# Substitutions in a minibinder against a DUF2845 protein

Our target was a DUF2845 domain-containing protein from Pseudomonadaceae.

Target sequence: MPTASTNRALAFAGTLMLVSLPAHALRCGTDIVDEDDLMFEVEQACGPPLSRQVIGYVDSLVYGDRIRVMNIEEWIYKINRNHYSLEFEGNRLQRITRIR

Starting binder sequence: MSEAERERRRREMGELAKELAKMLVEEAEADPGKRDPYAEVEETPDGRLIVKFRYIDVKTGKVIPQEFIAYPAGAEEAEAQ

The predicted pose of the binder on its target:
Amino acid sequence: MPTASTNRALAFAGTLMLVSLPAHALRCGTDIVDEDDLMFEVEQACGPPLSRQVIGYVDSLVYGDRIRVMNIEEWIYKINRNHYSLEFEGNRLQRITRIR
Amino acid sequence: MSEAERERRRREMGELAKELAKMLVEEAEADPGKRDPYAEVEETPDGRLIVKFRYIDVKTGKVIPQEFIAYPAGAEEAEAQ
Repeated sequence: MPTASTNRALAFAGTLMLVSLPAHALRCGTDIVDEDDLMFEVEQACGPPLSRQVIGYVDSLVYGDRIRVMNIEEWIYKINRNHYSLEFEGNRLQRITRIR
Repeated sequence: MSEAERERRRREMGELAKELAKMLVEEAEADPGKRDPYAEVEETPDGRLIVKFRYIDVKTGKVIPQEFIAYPAGAEEAEAQ
């Protein structure tokens, strides 16, 4: 069964195609923001958002105490004719969703 | 908040809880002071997501549990019983 190297080559090529276009990238003029960018980096690249709102929380339960670990914050941008929701977990961009 | 917006945010919290669980395990796997990390996500009937995480402290051999709650804004007010 000497086809193992052919199969590895095909899987590698497929993997490269999936990685070359990040699903969560957003173009702001000539800049691109993507997952793991920090809030200040996004604001530098795309300017201030149309709105920003805390939409959720993550708390830790330590020995019966409840401690806020981070906020989940949503920024709305209008780029060209579309609106985009950028979800930050803490200060780190985690999701970009086109709204309309 | 509209019903559709609340449902979208609940789905987003579910995805966040899964990402948090994965990150906790990955961080602990890279830490030589921790072993046997494990996390699971539970959804409560009121829409909160509980990440139950634990590992074994290598120095003491003790099981160290940690719990995290992810929830949408506004649900905190409704939860305040």

Every structure and binding effect here was computed rather than measured.

## 1. Phe68Leu/Pro72Gln

Let's begin on the binder's third strand, where Phe68 rested against target Ser60 and Val69, and Pro72 grazed target Ile55 and Gly56.

The predicted interaction lost a great deal of strength against the running best, our starting design, which stayed. No reliable pose emerged. Losing the aromatic ring may have mattered, but we can't separate that from losing the proline.

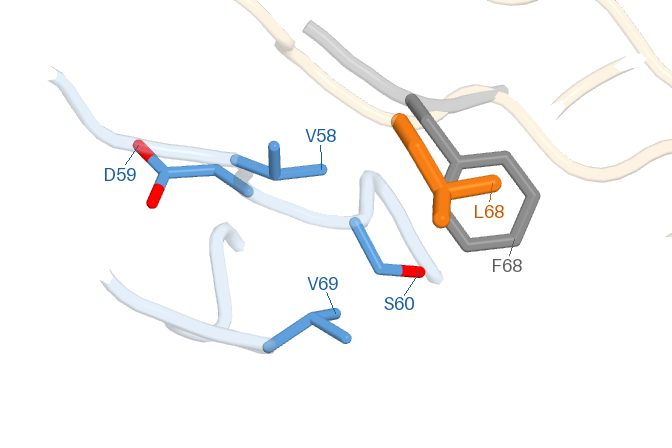
Phe68Leu laid onto the earlier pose, with the old side chain gray, the new one orange, and target Val58, Asp59, Ser60 and Val69 blue. Only one of the repeated predictions is pictured each time, with dashes for its possible hydrogen bonds; some don't hold up in repeat predictions, and the text doesn't count them.

## 2. Arg9Tyr/Phe68Ile

This design changed the same phenylalanine together with Arg9, on the binder's first helix. That arginine hydrogen-bonded to target Gln53 and formed a salt bridge with target Glu74.

Due to these substitutions, the modelled interaction was undermined, and neither was kept. The binder couldn't be placed with confidence, so the lost charge and the lost ring both remained suspects.

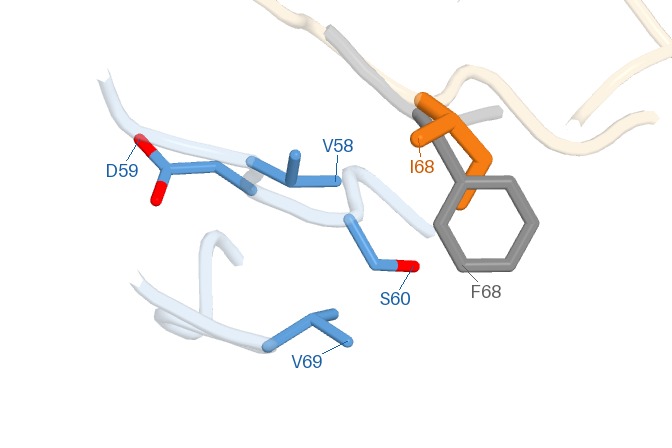
Phe68Ile beside target Val58, Asp59, Ser60 and Val69.

## 3. Arg8Met/Glu19Arg

Now consider the charges along that helix. Arg8 paired with target Glu74, while Glu19 paired with target Arg95 but also sat near the target's negative Glu89.

Predicted binding improved, and this design became the running best. Arg19 formed salt bridges with target Glu87 and Glu89, although it lay near the target's positive Arg95. Met8 held no steady contact, and binder Glu67 stopped packing against target Leu61. The charge reversal probably outweighed those losses, though it wasn't tested alone.

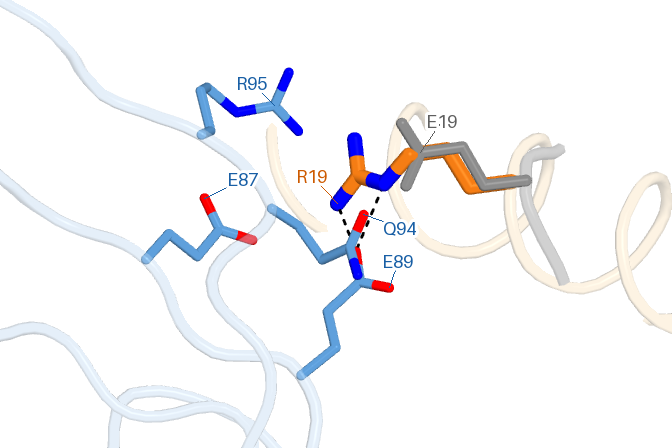
Glu19Arg among target Glu87, Glu89, Gln94 and Arg95.

## 4. Tyr71Arg/Ala78Gly

On the third strand, Tyr71 paired its backbone with target Tyr57, lay against target Tyr57 and Asp59, and hydrogen-bonded to target Asp59 and Arg68. Ala78, on the second helix, had no lasting contact.

So here's the deal: this variant was predicted to bind far worse, gave no dependable pose, and was dropped. Arginine may have been repelled by target Arg66 and Arg68, and glycine may have loosened the helix.

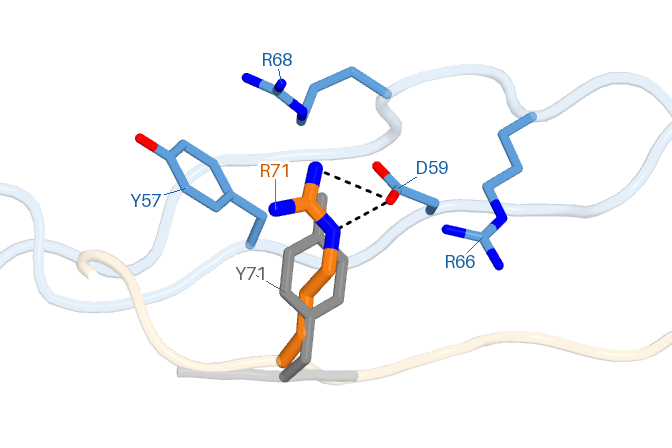
Tyr71Arg with target Tyr57, Asp59, Arg66 and Arg68.

## 5. Met13Ile/Glu79Tyr

Here each helix took a substitution. Met13 lay against target Gly56, and Glu79 just brushed target Arg66.

In summary, this was a predicted setback, and the running best stood. Ile13 had no steady contact, while Tyr79 still only brushed the arginine. Perhaps methionine's long, flexible chain reached the target's glycine in a way that branched isoleucine couldn't, although either substitution could have been responsible.

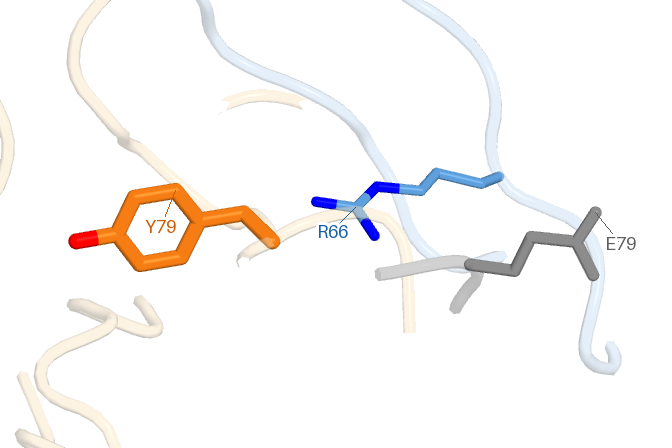
Glu79Tyr near target Arg66, with the old binder laid onto the new pose.

## 6. Leu20Tyr

What about a larger residue at position 20? On the first helix, Leu20 made only glancing contact with target Val58.

The variant's computed interaction kept roughly the strength of the running best, so leucine stayed. Tyr20 settled against target Val58 and Met70, and binder Tyr71 gained packing against target Arg66. Notice that the extra contact brought no clear predicted benefit; the contacts don't tell us why.

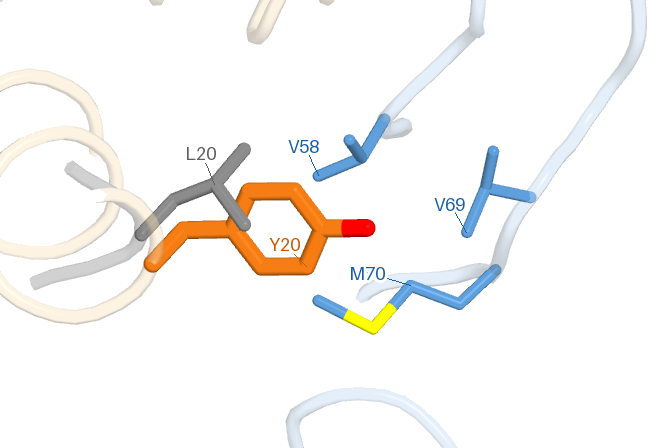
Leu20Tyr beside target Val58, Val69 and Met70.

## 7. Leu16Val

One helical turn back, Leu16 sat against target Ile72 and Glu89. Valine shortened that side chain by one carbon.

Due to Leu16Val alone, the predicted interaction was greatly reinforced, giving a new running best. Val16 kept the same partners, binder Glu67 regained its packing against target Leu61, and binder Arg19 was no longer near target Arg95. The smaller side chain plausibly let the whole binder seat more comfortably.

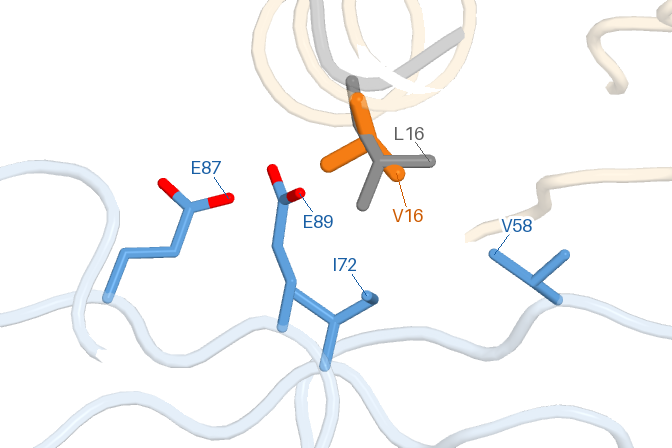
Leu16Val among target Val58, Ile72, Glu87 and Glu89.

## 8. Glu12Ile/Glu15Arg

Stay with that helix. Glu12 sat near target Glu87, negative beside negative, and Glu15 had no stable partner in the running best.

Modelled binding improved, and both substitutions were carried forward. Ile12 nestled against target Ile55 and Glu87. Arg15 formed a salt bridge with that glutamate and leaned on target Arg95 despite their like charges. Relieved repulsion, added packing and the new charge pair could all have contributed.

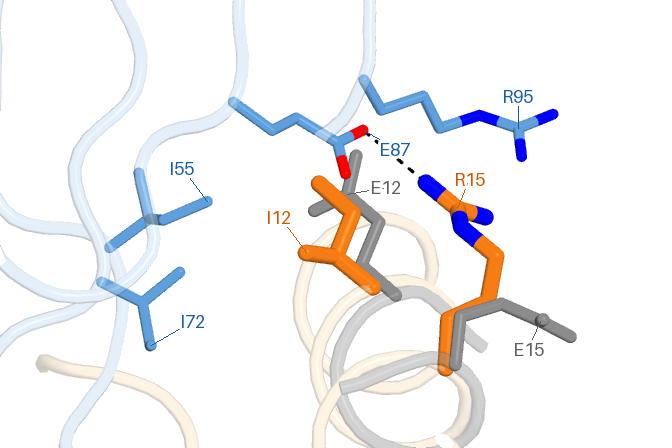
Glu12Ile/Glu15Arg with target Ile55, Ile72, Glu87 and Arg95.

## 9. Ile69Val/Tyr71Pro

Back on the third strand, Ile69 shared backbone hydrogen bonding with target Asp59 and touched target Leu61. Tyr71 paired with the backbone of target Tyr57 and also engaged target Asp59 and Arg68.

Here's how that went: predicted binding was far worse, no trustworthy pose appeared, and the design was discarded. Proline lacks the amide hydrogen used in strand pairing, which made it the likelier cause.

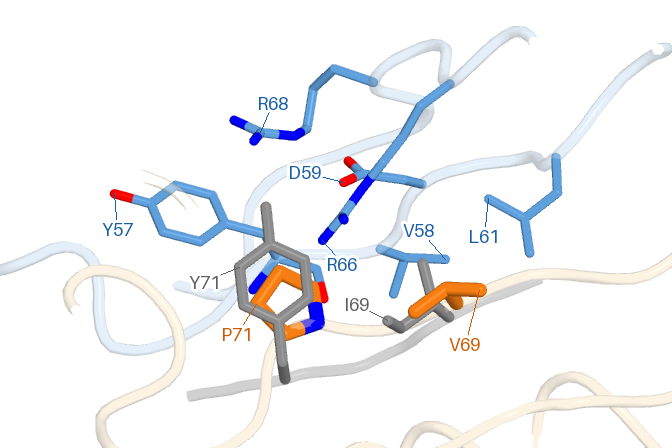
Ile69Val/Tyr71Pro laid onto the earlier pose, with target Tyr57, Asp59, Leu61 and Arg68.

## 10. Val16Tyr/Ile69Pro

This design altered helix and strand together. Val16 contacted target Ile72 and Glu89, while Ile69 paired with target Asp59 and rested on target Leu61.

The summary here was a large predicted setback, and neither substitution survived. Without a credible pose, we can only infer that tyrosine crowded a site where valine had beaten leucine, that proline broke the strand pairing, or both.

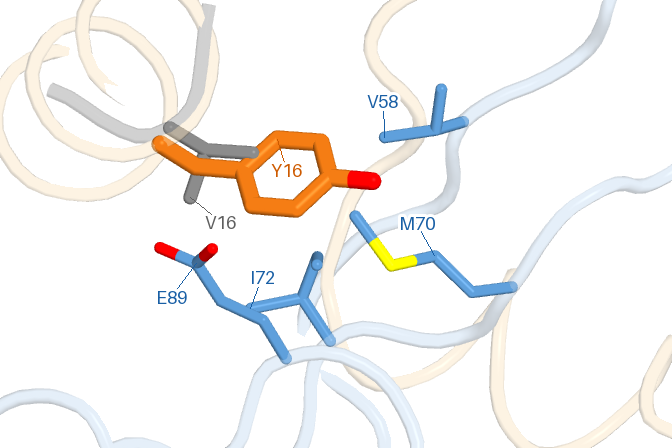
Val16Tyr laid onto the earlier pose, with target Val58, Met70, Ile72 and Glu89.

## 11. Ile69Asn/Tyr71Trp

Next, a polar residue replaced Ile69, opposite target Asp59 and Leu61, and a larger ring replaced Tyr71, opposite target Tyr57, Asp59 and Arg68.

The modelled interaction lost much strength against the running best, which remained in place. Asn69 preserved isoleucine's contacts, but Trp71 held none steadily, even through its backbone, and binder Arg19 lost its packing against target Gln94. That suggested a poorly fitting tryptophan, without clearing the asparagine.

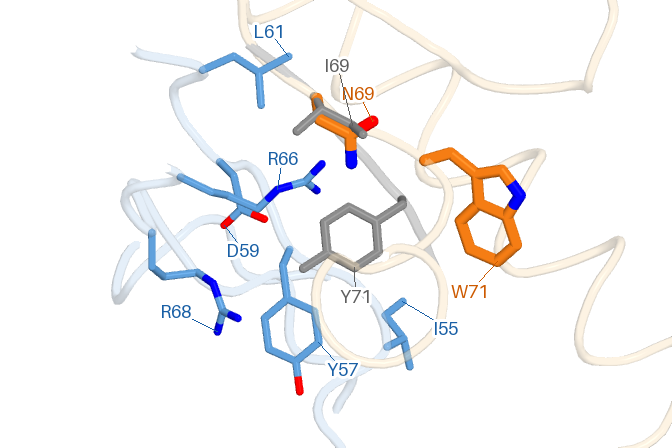
Ile69Asn/Tyr71Trp near target Tyr57, Asp59, Leu61 and Arg68.

## 12. Ile69Val/Tyr71Ser

Now both side chains shrank, at the same positions whose backbones paired with target Asp59 and Tyr57.

The predicted interaction was essentially undisturbed, and the running best was retained. Both backbones stayed paired, binder Val69 packed against target Leu61 and Arg66, and Ser71 hydrogen-bonded to that arginine. So the tyrosine ring appeared dispensable here, provided the strand pairing survived.

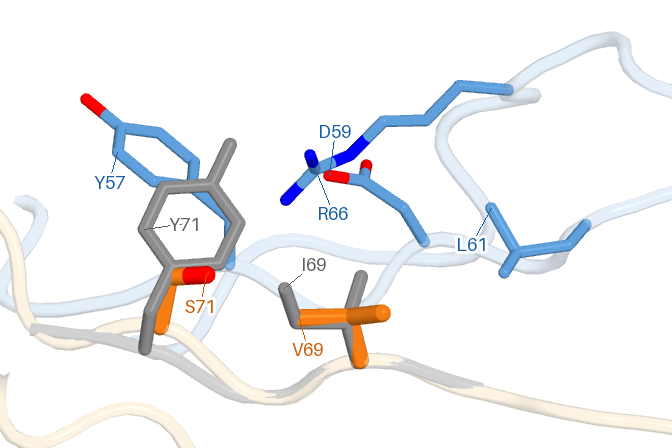
Ile69Val/Tyr71Ser with target Tyr57, Asp59, Leu61 and Arg66, the old binder laid onto the new pose.

## 13. Met23Arg

Farther along the first helix, Met23 had no persistent contact with the target. This substitution put a positive charge there.

Computed binding held about steady versus the running best, and methionine stayed. Arg23 found no lasting partner either, presumably because it lay too far from the target's glutamates.

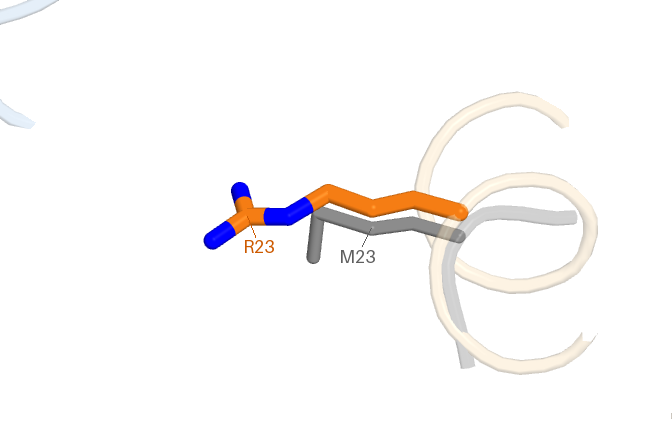
Met23Arg, with no target residue close enough to draw.

## 14. Val16Arg/Ala70Leu

Here two small residues grew. Val16 sat against target Ile72 and Glu89, and Ala70, on the third strand, skimmed target Tyr57 and Val58.

So here's the deal with this pair: it was predicted to bind far worse and was set aside. No convincing pose was found. Arginine might seem suited to a nearby glutamate, but added bulk at either position may have kept the binder from seating.

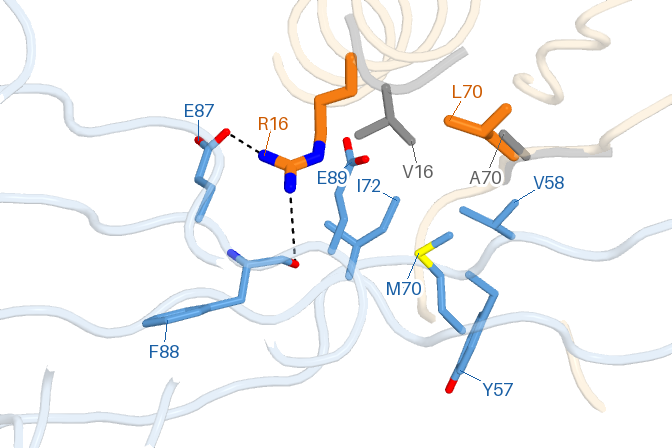
Val16Arg/Ala70Leu among target Tyr57, Val58, Ile72 and Glu89.

## 15. Met8Arg/Leu49Phe

Neither Met8, on the first helix, nor Leu49, on the second strand, touched the target consistently. This design returned position 8 to its starting residue.

In sum, it was a predicted improvement and became the running best. Arg8 restored the salt bridge with target Glu74, while Phe49 made no steady target contact. The bridge was the simplest explanation, though phenylalanine might have helped within the binder's fold.

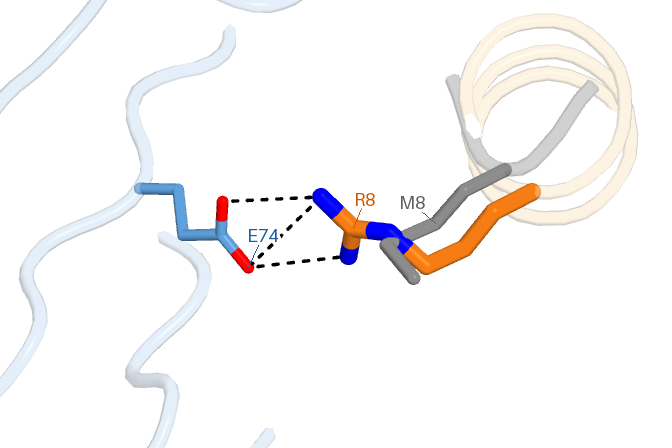
Met8Arg beside target Glu74.

## 16. Arg19Lys

Did the kind of positive side chain matter? Binder Arg19 lay against target Glu89 and Gln94, forming a salt bridge with the glutamate.

The variant's predicted interaction kept about the strength of the running best, so arginine remained. Lys19 preserved the packing and bridge with target Glu89 and hydrogen-bonded to target Gln94. Elsewhere, binder Met13 gained packing against target Tyr57, while binder Val16 lost it against target Glu89. Apparently either positive residue served.

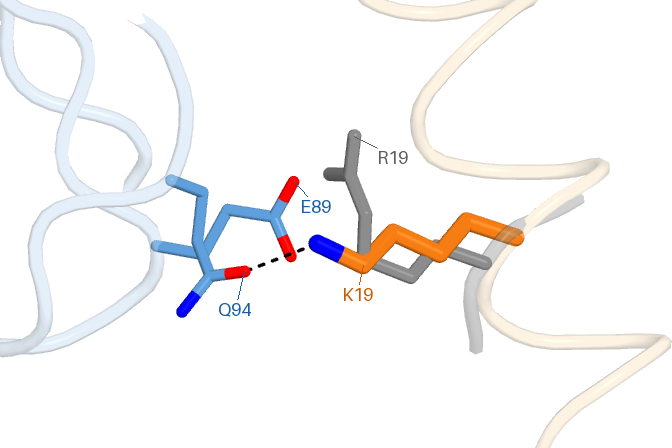
Arg19Lys with target Glu89 and Gln94.

## 17. Lys62Glu/Ile69Val

On the third strand, Lys62 had no regular target partner. Ile69 paired with the backbone of target Asp59 and packed against it and target Leu61.

These substitutions left the modelled interaction largely undisturbed, and neither was adopted. Glu62 stayed unengaged, while binder Val69 lost the packing but kept the backbone pairing, which seemed to matter more.

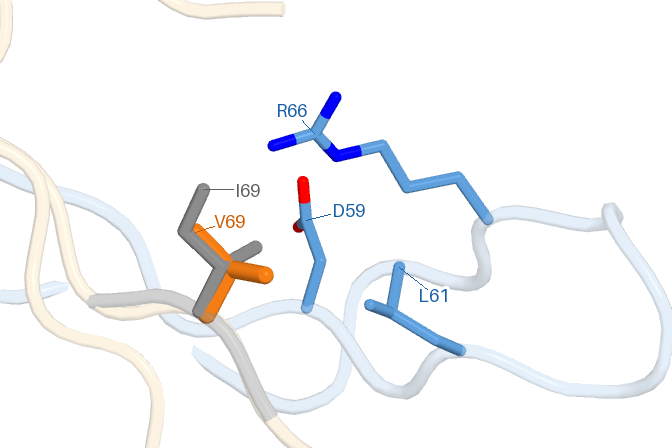
Ile69Val near target Asp59, Leu61 and Arg66.

## 18. Met13Tyr/Ala73Leu

Met13 rested on target Gly56 and Ile72. Ala73, in the loop after the third strand, paired its backbone with target Ile55 and touched both it and target Tyr57.

Predicted binding deteriorated sharply versus the running best, which stood. Tyr13 still touched target Ile72 and hydrogen-bonded to the backbone of target Ile55, while Leu73 kept alanine's contacts. Farther off, packing vanished between binder Phe68 and target Val58, and between binder Ile69 and target Asp59, and binder Arg48 no longer sat near target Arg66. Either larger residue may have shifted the binder.

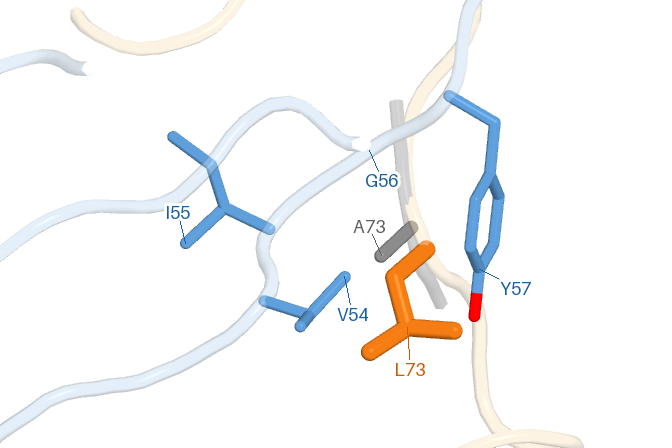
Ala73Leu beside target Val54, Ile55, Gly56 and Tyr57.

## What this target wants from a binder

The overall best was design 15, predicted to bind far better than the start, with a confidently modelled interface. It carried Glu12Ile/Glu15Arg/Leu16Val/Glu19Arg/Leu49Phe.

Final binder sequence: MSEAERERRRRIMGRVAKRLAKMLVEEAEADPGKRDPYAEVEETPDGRFIVKFRYIDVKTGKVIPQEFIAYPAGAEEAEAQ

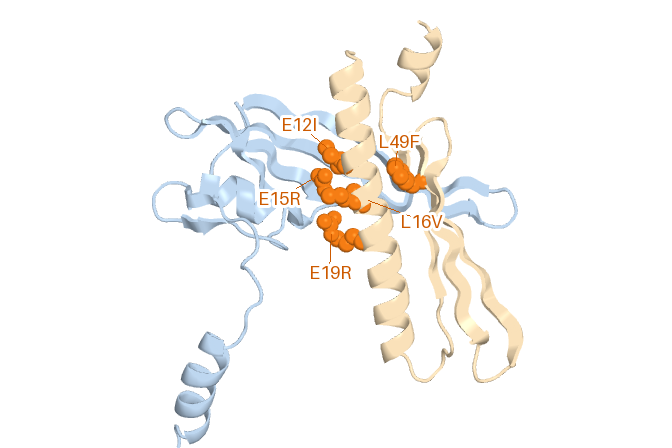
The whole final complex, with the target pale blue, the binder pale orange, and side chains differing from the start as orange spheres.

So what should you take home? First, the predictions favored a binder strand paired along the target's strand, with the backbones of Glu67, Ile69, Tyr71 and Ala73 meeting target Leu61, Asp59, Tyr57 and Ile55. Binder position 69 accepted isoleucine or valine, and 71 accepted tyrosine or serine. Phe68 supplied aromatic packing, and both designs replacing it fared worse.

Second, they favored a helix with a hydrophobic face of Ile12, Met13 and Val16, over target Ile55, Gly56 and Ile72. Keeping position 16 small had the clearest support. Around that face they favored positive charge, with binder Arg8 at target Glu74, Arg15 at target Glu87, and arginine or lysine at position 19 meeting target Glu89.

Finally, the predictions argued against glutamate at binder positions 12, 15 and 19, proline at 69 or 71, arginine or tryptophan at 71, replacing Met13, and extra bulk at 16, 70 or 73. Hold those warnings a little loosely, because they came mostly from paired substitutions.